Mutating a nanobody against a peptidase C-terminal domain protein

The target is the peptidase C-terminal archaeal/bacterial domain-containing protein of an Acidobacteriota bacterium: MRRLTLPLAGLLCALGAAACGSSLLSQIPTAPSSSPKTDTFAGQLTTNGGTSFSFTTVASGPVKATLTDVGGGVAIGFSLGTWDGTTCHLVMANDAAVAGAVLSGTASSAGTYCVRVYDPSPSTVTDAVSYSVNVEYPGPKT

The starting binder is a nanobody of 113 residues: EVQLVESGGGVVQPGGSLRLSCVASRIDFSSSSMAWYRQTPGNQRDWLATIFSTGIAFYADSVKGRFTVSRDNAKNTVYLQMNSLRPEDTALYYCRDNKTGYWGQGTLVTVSS

Co-folded model of the target and the binder:
Amino acid sequence: MRRLTLPLAGLLCALGAAACGSSLLSQIPTAPSSSPKTDTFAGQLTTNGGTSFSFTTVASGPVKATLTDVGGGVAIGFSLGTWDGTTCHLVMANDAAVAGAVLSGTASSAGTYCVRVYDPSPSTVTDAVSYSVNVEYPGPKT
Amino acid sequence: EVQLVESGGGVVQPGGSLRLSCVASRIDFSSSSMAWYRQTPGNQRDWLATIFSTGIAFYADSVKGRFTVSRDNAKNTVYLQMNSLRPEDTALYYCRDNKTGYWGQGTLVTVSS
């Protein structure tokens, strides 16, 4: 949102509202600000299964998804994509991800994205496999 | 069944340009999301760019501003325009159909003086 209408009286003066001597209006941020947020997702992956988890960025910025844990030493599918409300549309993938695998990129805009874990083709998941995923992305400023 | 054929690789000087093509043999190309990756020996494939059927595109930080992905649905073809090439761009370049997970066989790009 846009029109972040800052109090305009030059805000380099964060310690007080005391006016500063030059035009400070050009120093006021005009874009939404953000700070890194991390979401954690976990579950079990079944044979031929797949599960998506959505997250919403508030600005453009870096996105880093890490497959932090996978049970049984199994390599699984791990992907990052865009979320339309029902489907995770794939942007990038690692079809043989093990614990520690990273997918990273830059979101070009605020929006809803997703991470997905899946049993790749050919299948590697013969029993249920536990997993944990961390996603760092541009979240609301705190 | 699905066939993806990359072409356009070759030898180019640093700072040069190349355009890669990937021709897909699939009925639903116009609904498919297509991606480019590259691989150097001994390393996993690195994602470079993805273009959705809508034309929306995503880029890896290492290539943003230098590489452009595009598609021509009438020709079942996805392109990668590579500008300002650097020696570290030397790799085997693959396209991938994200719907099926299928890969092409790759086209080699060598950037050397």

The site centres on a strand of the target running from H89 to N94, with T82, T106 and the loop residue D95 alongside. The nanobody meets it with its framework and its CDR2 and CDR3 loops. Numbering is sequential along each chain and follows no antibody scheme. All structures and effects here come from computation, not from experiment. Each variant is made from the best design so far, called the working design, and compared with it.

Problem: What is the expected effect on binding of N98→Y, in the nanobody's CDR3?

Solution: It is expected to diminish binding greatly. N98 rests against target L90, whereas the tyrosine variant cannot be placed reliably on the target. The ring may be too large for this spot.

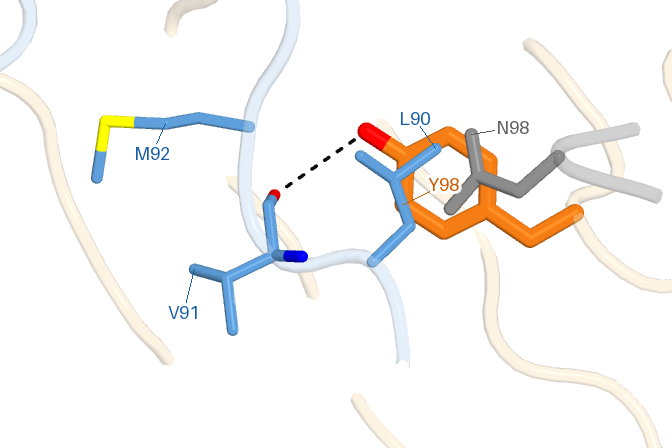
N98→Y is shown with the old side chain in gray, the new one in orange, and target L90, V91 and M92 in blue. Throughout, dashed lines are the polar contacts of just the one model drawn; only those that persist from model to model count as bonds in the text.

Problem: Is R96→G, in CDR3, predicted to improve, impair or maintain binding?

Solution: It is predicted to impair binding severely. R96 forms a salt bridge with target D95. Glycine has no side chain to offer, and no dependable complex emerges, which suggests that the charge pair anchors the binder.

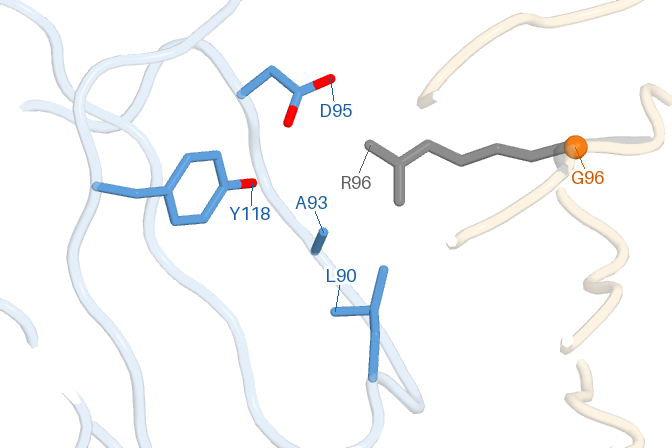
R96→G is overlaid on the earlier pose, near target L90, A93, D95 and Y118.

Problem: Does the CDR1 variant S33→M show enhanced predicted affinity over the working design?

Solution: No, predicted affinity is much diminished. S33 only grazes target L90, and with methionine the binding arrangement becomes uncertain. So slight an original contact does not explain so large a loss.

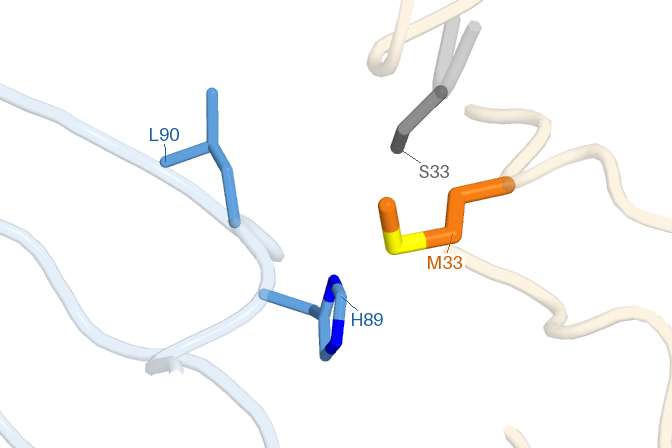
S33→M appears beside target H89 and L90.

Problem: What is I56→R, in CDR2, expected to do to binding?

Solution: It is expected to enhance binding. I56 has no lasting contact with the target, while arginine just brushes target T82. That hardly accounts for the gain, though a long polar side chain may suit the rim of the interface better than a hydrophobic one. R56 joins the working design.

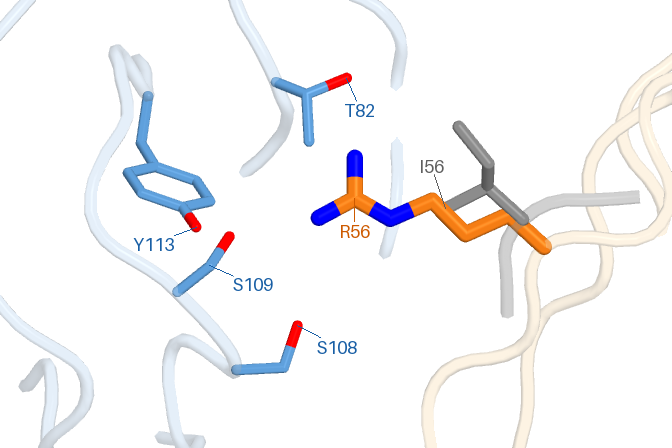
I56→R is drawn with target T82, S108, S109 and Y113.

Problem: In the model, should F58→Y, in CDR2, improve, impair or maintain binding?

Solution: It is predicted to impair binding badly. Both rings lie against target T82 and V91, so the contacts leave the drop unexplained. The added hydroxyl may be hard to accommodate in a close fit.

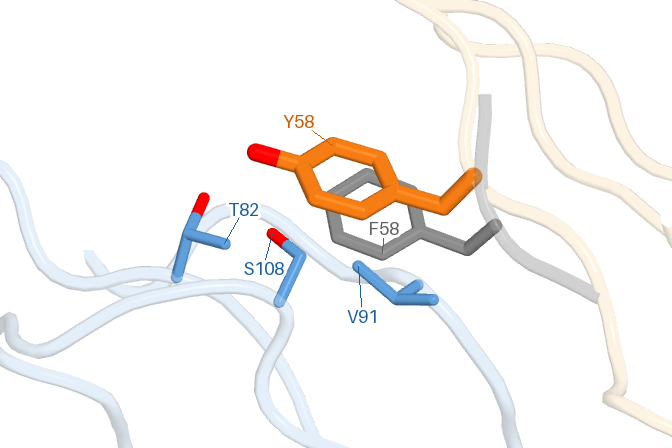
F58→Y is seen with target T82, V91 and S108.

Problem: Does T50→M, in CDR2, raise the modelled affinity?

Solution: No, modelled affinity falls steeply. T50 nestles against target V91 and hydrogen bonds to its backbone. Methionine is longer and lacks the hydroxyl, and either difference could be why this variant finds no convincing fit.

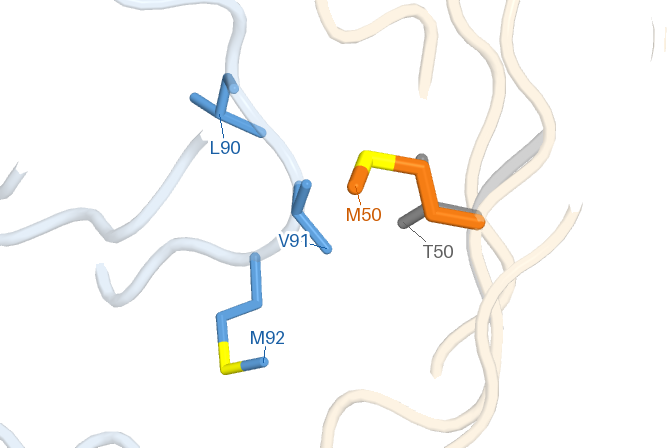
T50→M is superimposed on the earlier pose, with target L90, V91 and M92.

Problem: How is N98→S, in CDR3, expected to affect binding?

Solution: Binding is expected to be far weaker. In the current working design, N98 both touches target L90 and hydrogen bonds to its backbone. With serine, the model cannot settle on a complex. Serine is polar too, but may be too short to reach.

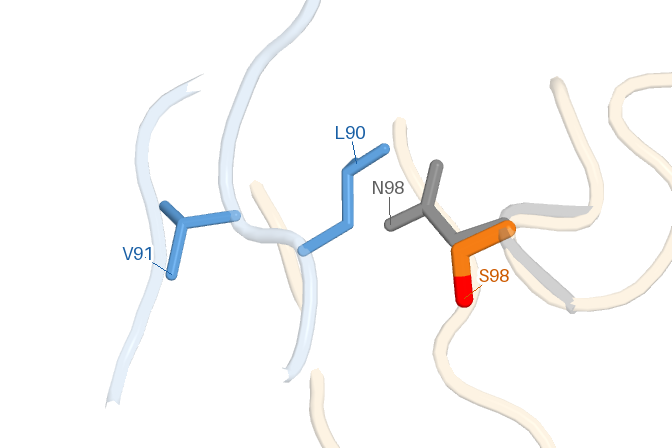
N98→S is laid over the earlier pose, beside target L90 and V91.

Problem: Is binding predicted to be better, worse or unchanged with T50→N, in CDR2?

Solution: It is predicted to be much worse. Threonine's hydrogen bond and close fit with target V91 give way to an uncertain placement. Asparagine can also form hydrogen bonds, so polarity without threonine's shape seems insufficient.

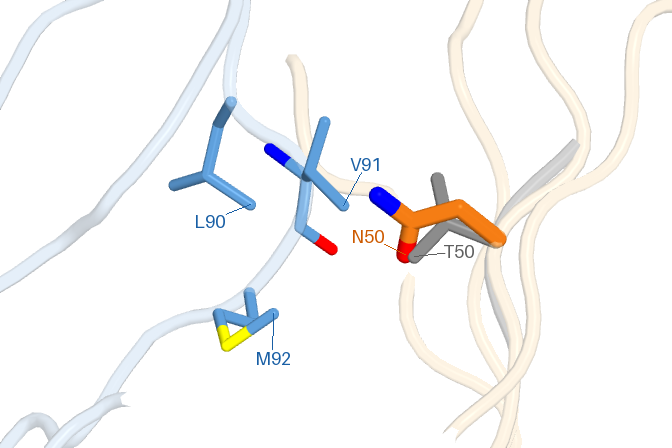
T50→N is overlaid on the earlier pose, near target L90, V91 and M92.

Problem: Does the T50→I variant have higher computed affinity than the working design?

Solution: No, computed affinity is far lower, and the complex is poorly defined. Isoleucine keeps threonine's branching but puts an ethyl group in place of the hydroxyl. Together, the substitutions here suggest that the fit against target V91 needs both small size and a hydrogen bond.

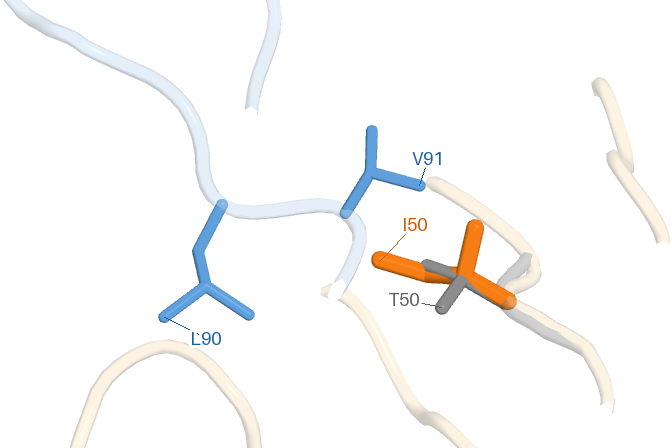
T50→I is set on the earlier pose, with target L90 and V91.

Problem: What effect on binding is expected from N98→I, in CDR3?

Solution: A large loss is expected. Isoleucine could in principle lie against target L90, but its side chain cannot hydrogen bond to the backbone as asparagine does. No trustworthy complex results, so hydrophobic contact alone is probably not enough.

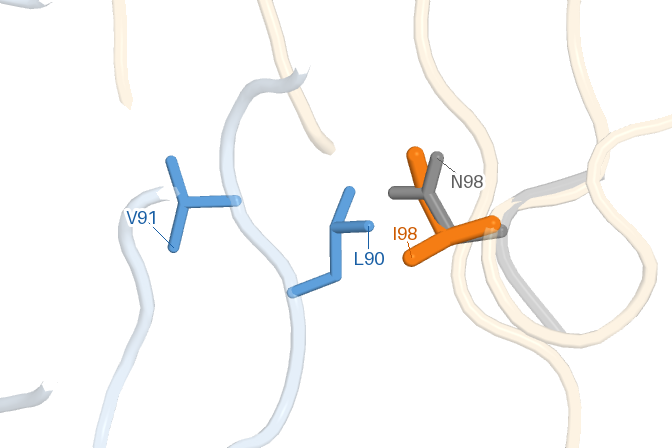
N98→I is superimposed on the earlier pose, next to target L90 and V91.

Problem: Is S33→R, in CDR1, predicted to improve, impair or maintain binding?

Solution: It is predicted to improve binding greatly. Where serine only skims target L90, arginine lies against target H89 and hydrogen bonds to it. Binder N98 also gains a hydrogen bond to the backbone of target V91. Since methionine is long too and fares poorly, the benefit probably depends on arginine's polar tip as well as its reach. R33 is carried forward with R56.

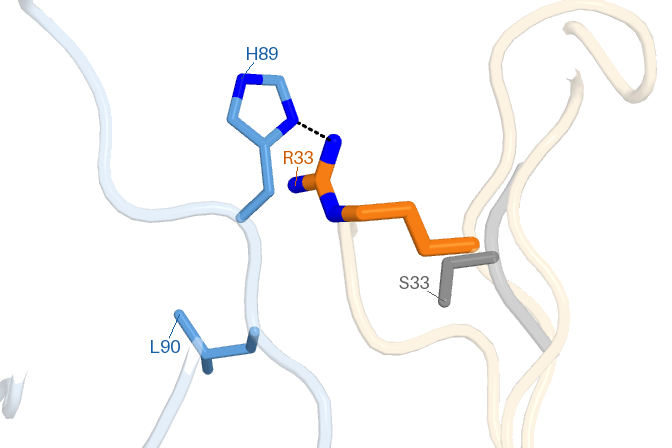
S33→R appears beside target H89 and L90.

Problem: Does F58→L, in CDR2, enhance predicted affinity over the working design?

Solution: No, predicted affinity drops sharply. F58 covers target T82 and V91, while the leucine variant has no clear position on the target. Leucine is still hydrophobic, so the broad, flat face of the ring may be what matters.

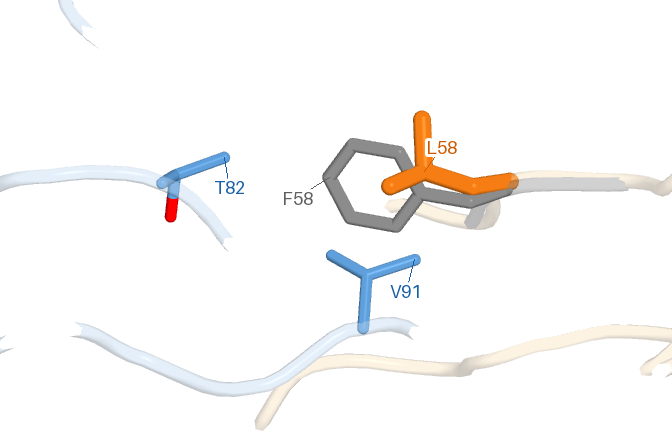
F58→L is laid over the earlier pose, with target T82 and V91.

Problem: What is the expected effect on binding of F52→Y, in CDR2?

Solution: It is expected to weaken binding severely. In the working design F52 presses against target H89 and V91, and with tyrosine the whole arrangement is in doubt. The hydroxyl may crowd its neighbours or be buried without a partner.

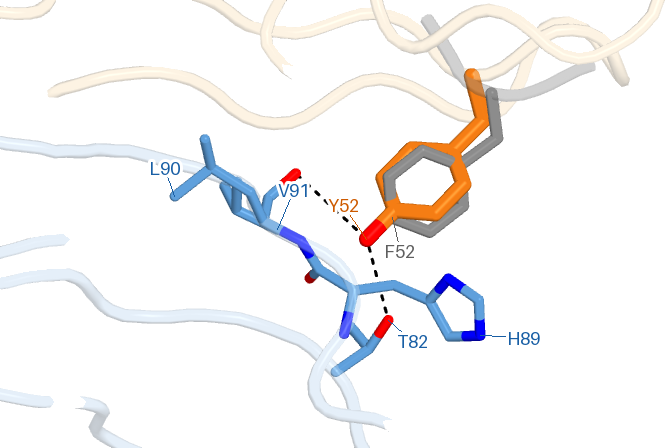
F52→Y is drawn with target T82, H89, L90 and V91.

Problem: In the model, should F58→W, in CDR2, strengthen, weaken or preserve binding?

Solution: It is predicted to weaken binding greatly. Tryptophan meets target T82 and V91 just as phenylalanine does, so the contacts offer no explanation. With tyrosine and leucine also faring badly, this spot appears closely matched to phenylalanine's size and shape.

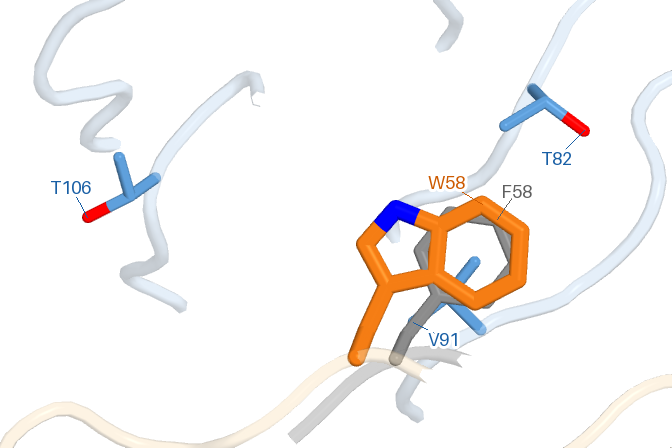
F58→W is seen with target T82, V91 and T106.

Problem: Does the CDR3 variant N98→D bind more tightly in the model than the working design?

Solution: No, modelled binding is much weaker. N98 now hydrogen bonds to the backbone of target L90 and V91 while resting against L90, and aspartate yields no reliable complex. It has nearly the same shape, but it is negatively charged and lacks the amide's hydrogen bond donor. Either change could be responsible.

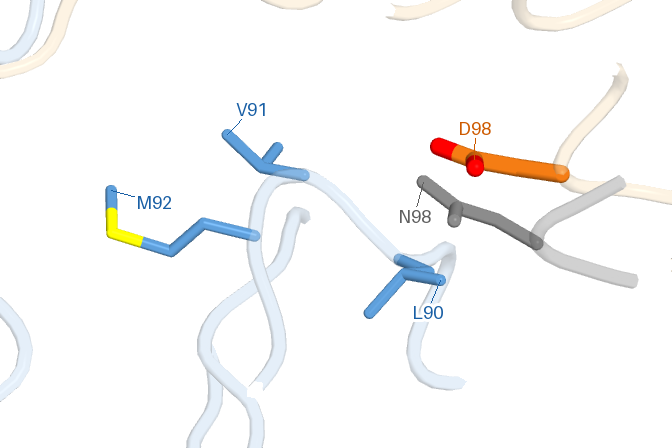
N98→D is shown near target L90, V91 and M92.

Problem: What is A57→K, in CDR2, expected to do to binding?

Solution: It is expected to enhance binding. Neither alanine nor lysine keeps in touch with the target, so direct contacts do not explain the gain. K57 is kept in the working design.

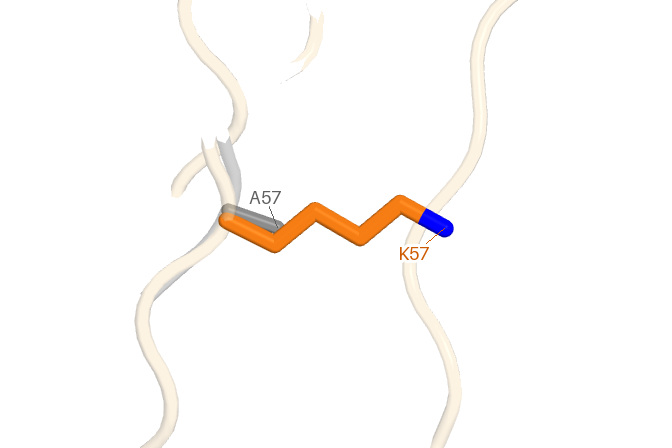
A57→K is shown with no target residue close enough to draw.

The best design overall is S33→R + I56→R + A57→K, predicted to bind far better than the starting nanobody: EVQLVESGGGVVQPGGSLRLSCVASRIDFSSSRMAWYRQTPGNQRDWLATIFSTGRKFYADSVKGRFTVSRDNAKNTVYLQMNSLRPEDTALYYCRDNKTGYWGQGTLVTVSS

Its interface is modelled with confidence. It includes hydrogen bonds from framework Q44 to target N94 and the backbone of target A96, and from framework W103 to target D95, none of which can be traced to a particular mutation.

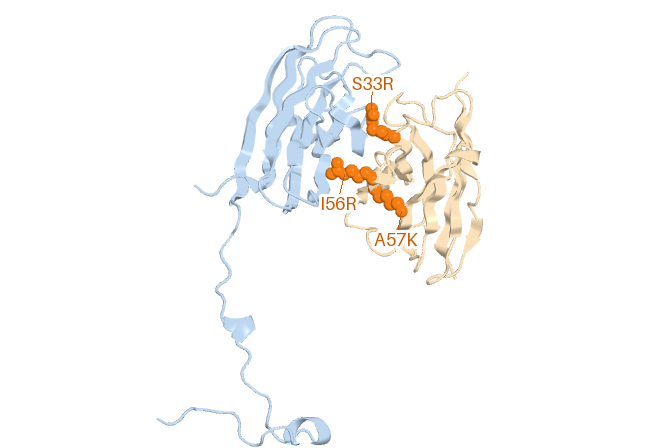
The whole final complex is shown with the target in pale blue, the binder in pale orange, and the side chains of binder R33, R56 and K57 as orange spheres.

What does this target want from a binder? The predictions favor hydrogen bonds to the backbone of its strand, with closely fitted aromatic rings around them. Binder N98 bonds to target L90 and V91, binder T50 and W47 to target V91, and binder Y37 to target A93. A neutral amide is preferred at 98 and a small, hydroxyl-bearing threonine at 50. Phenylalanine is favored at 52 and 58, where the rings together cover target V91, H89 and T82.

The predictions also favor arginine at binder position 96 to pair with target D95, and at 33 to reach target H89. Binder D61 adds a hydrogen bond to target T106, although, like Y37 and W47, it is not tested by mutation. Positively charged residues at 56 and 57 help more modestly, for unclear reasons.

The changes to avoid, by these predictions, are removing the salt bridge at 96, placing methionine at 33, adding a hydroxyl to either phenylalanine, resizing the side chain at 58, and replacing T50 or N98, even with residues of similar shape or polarity.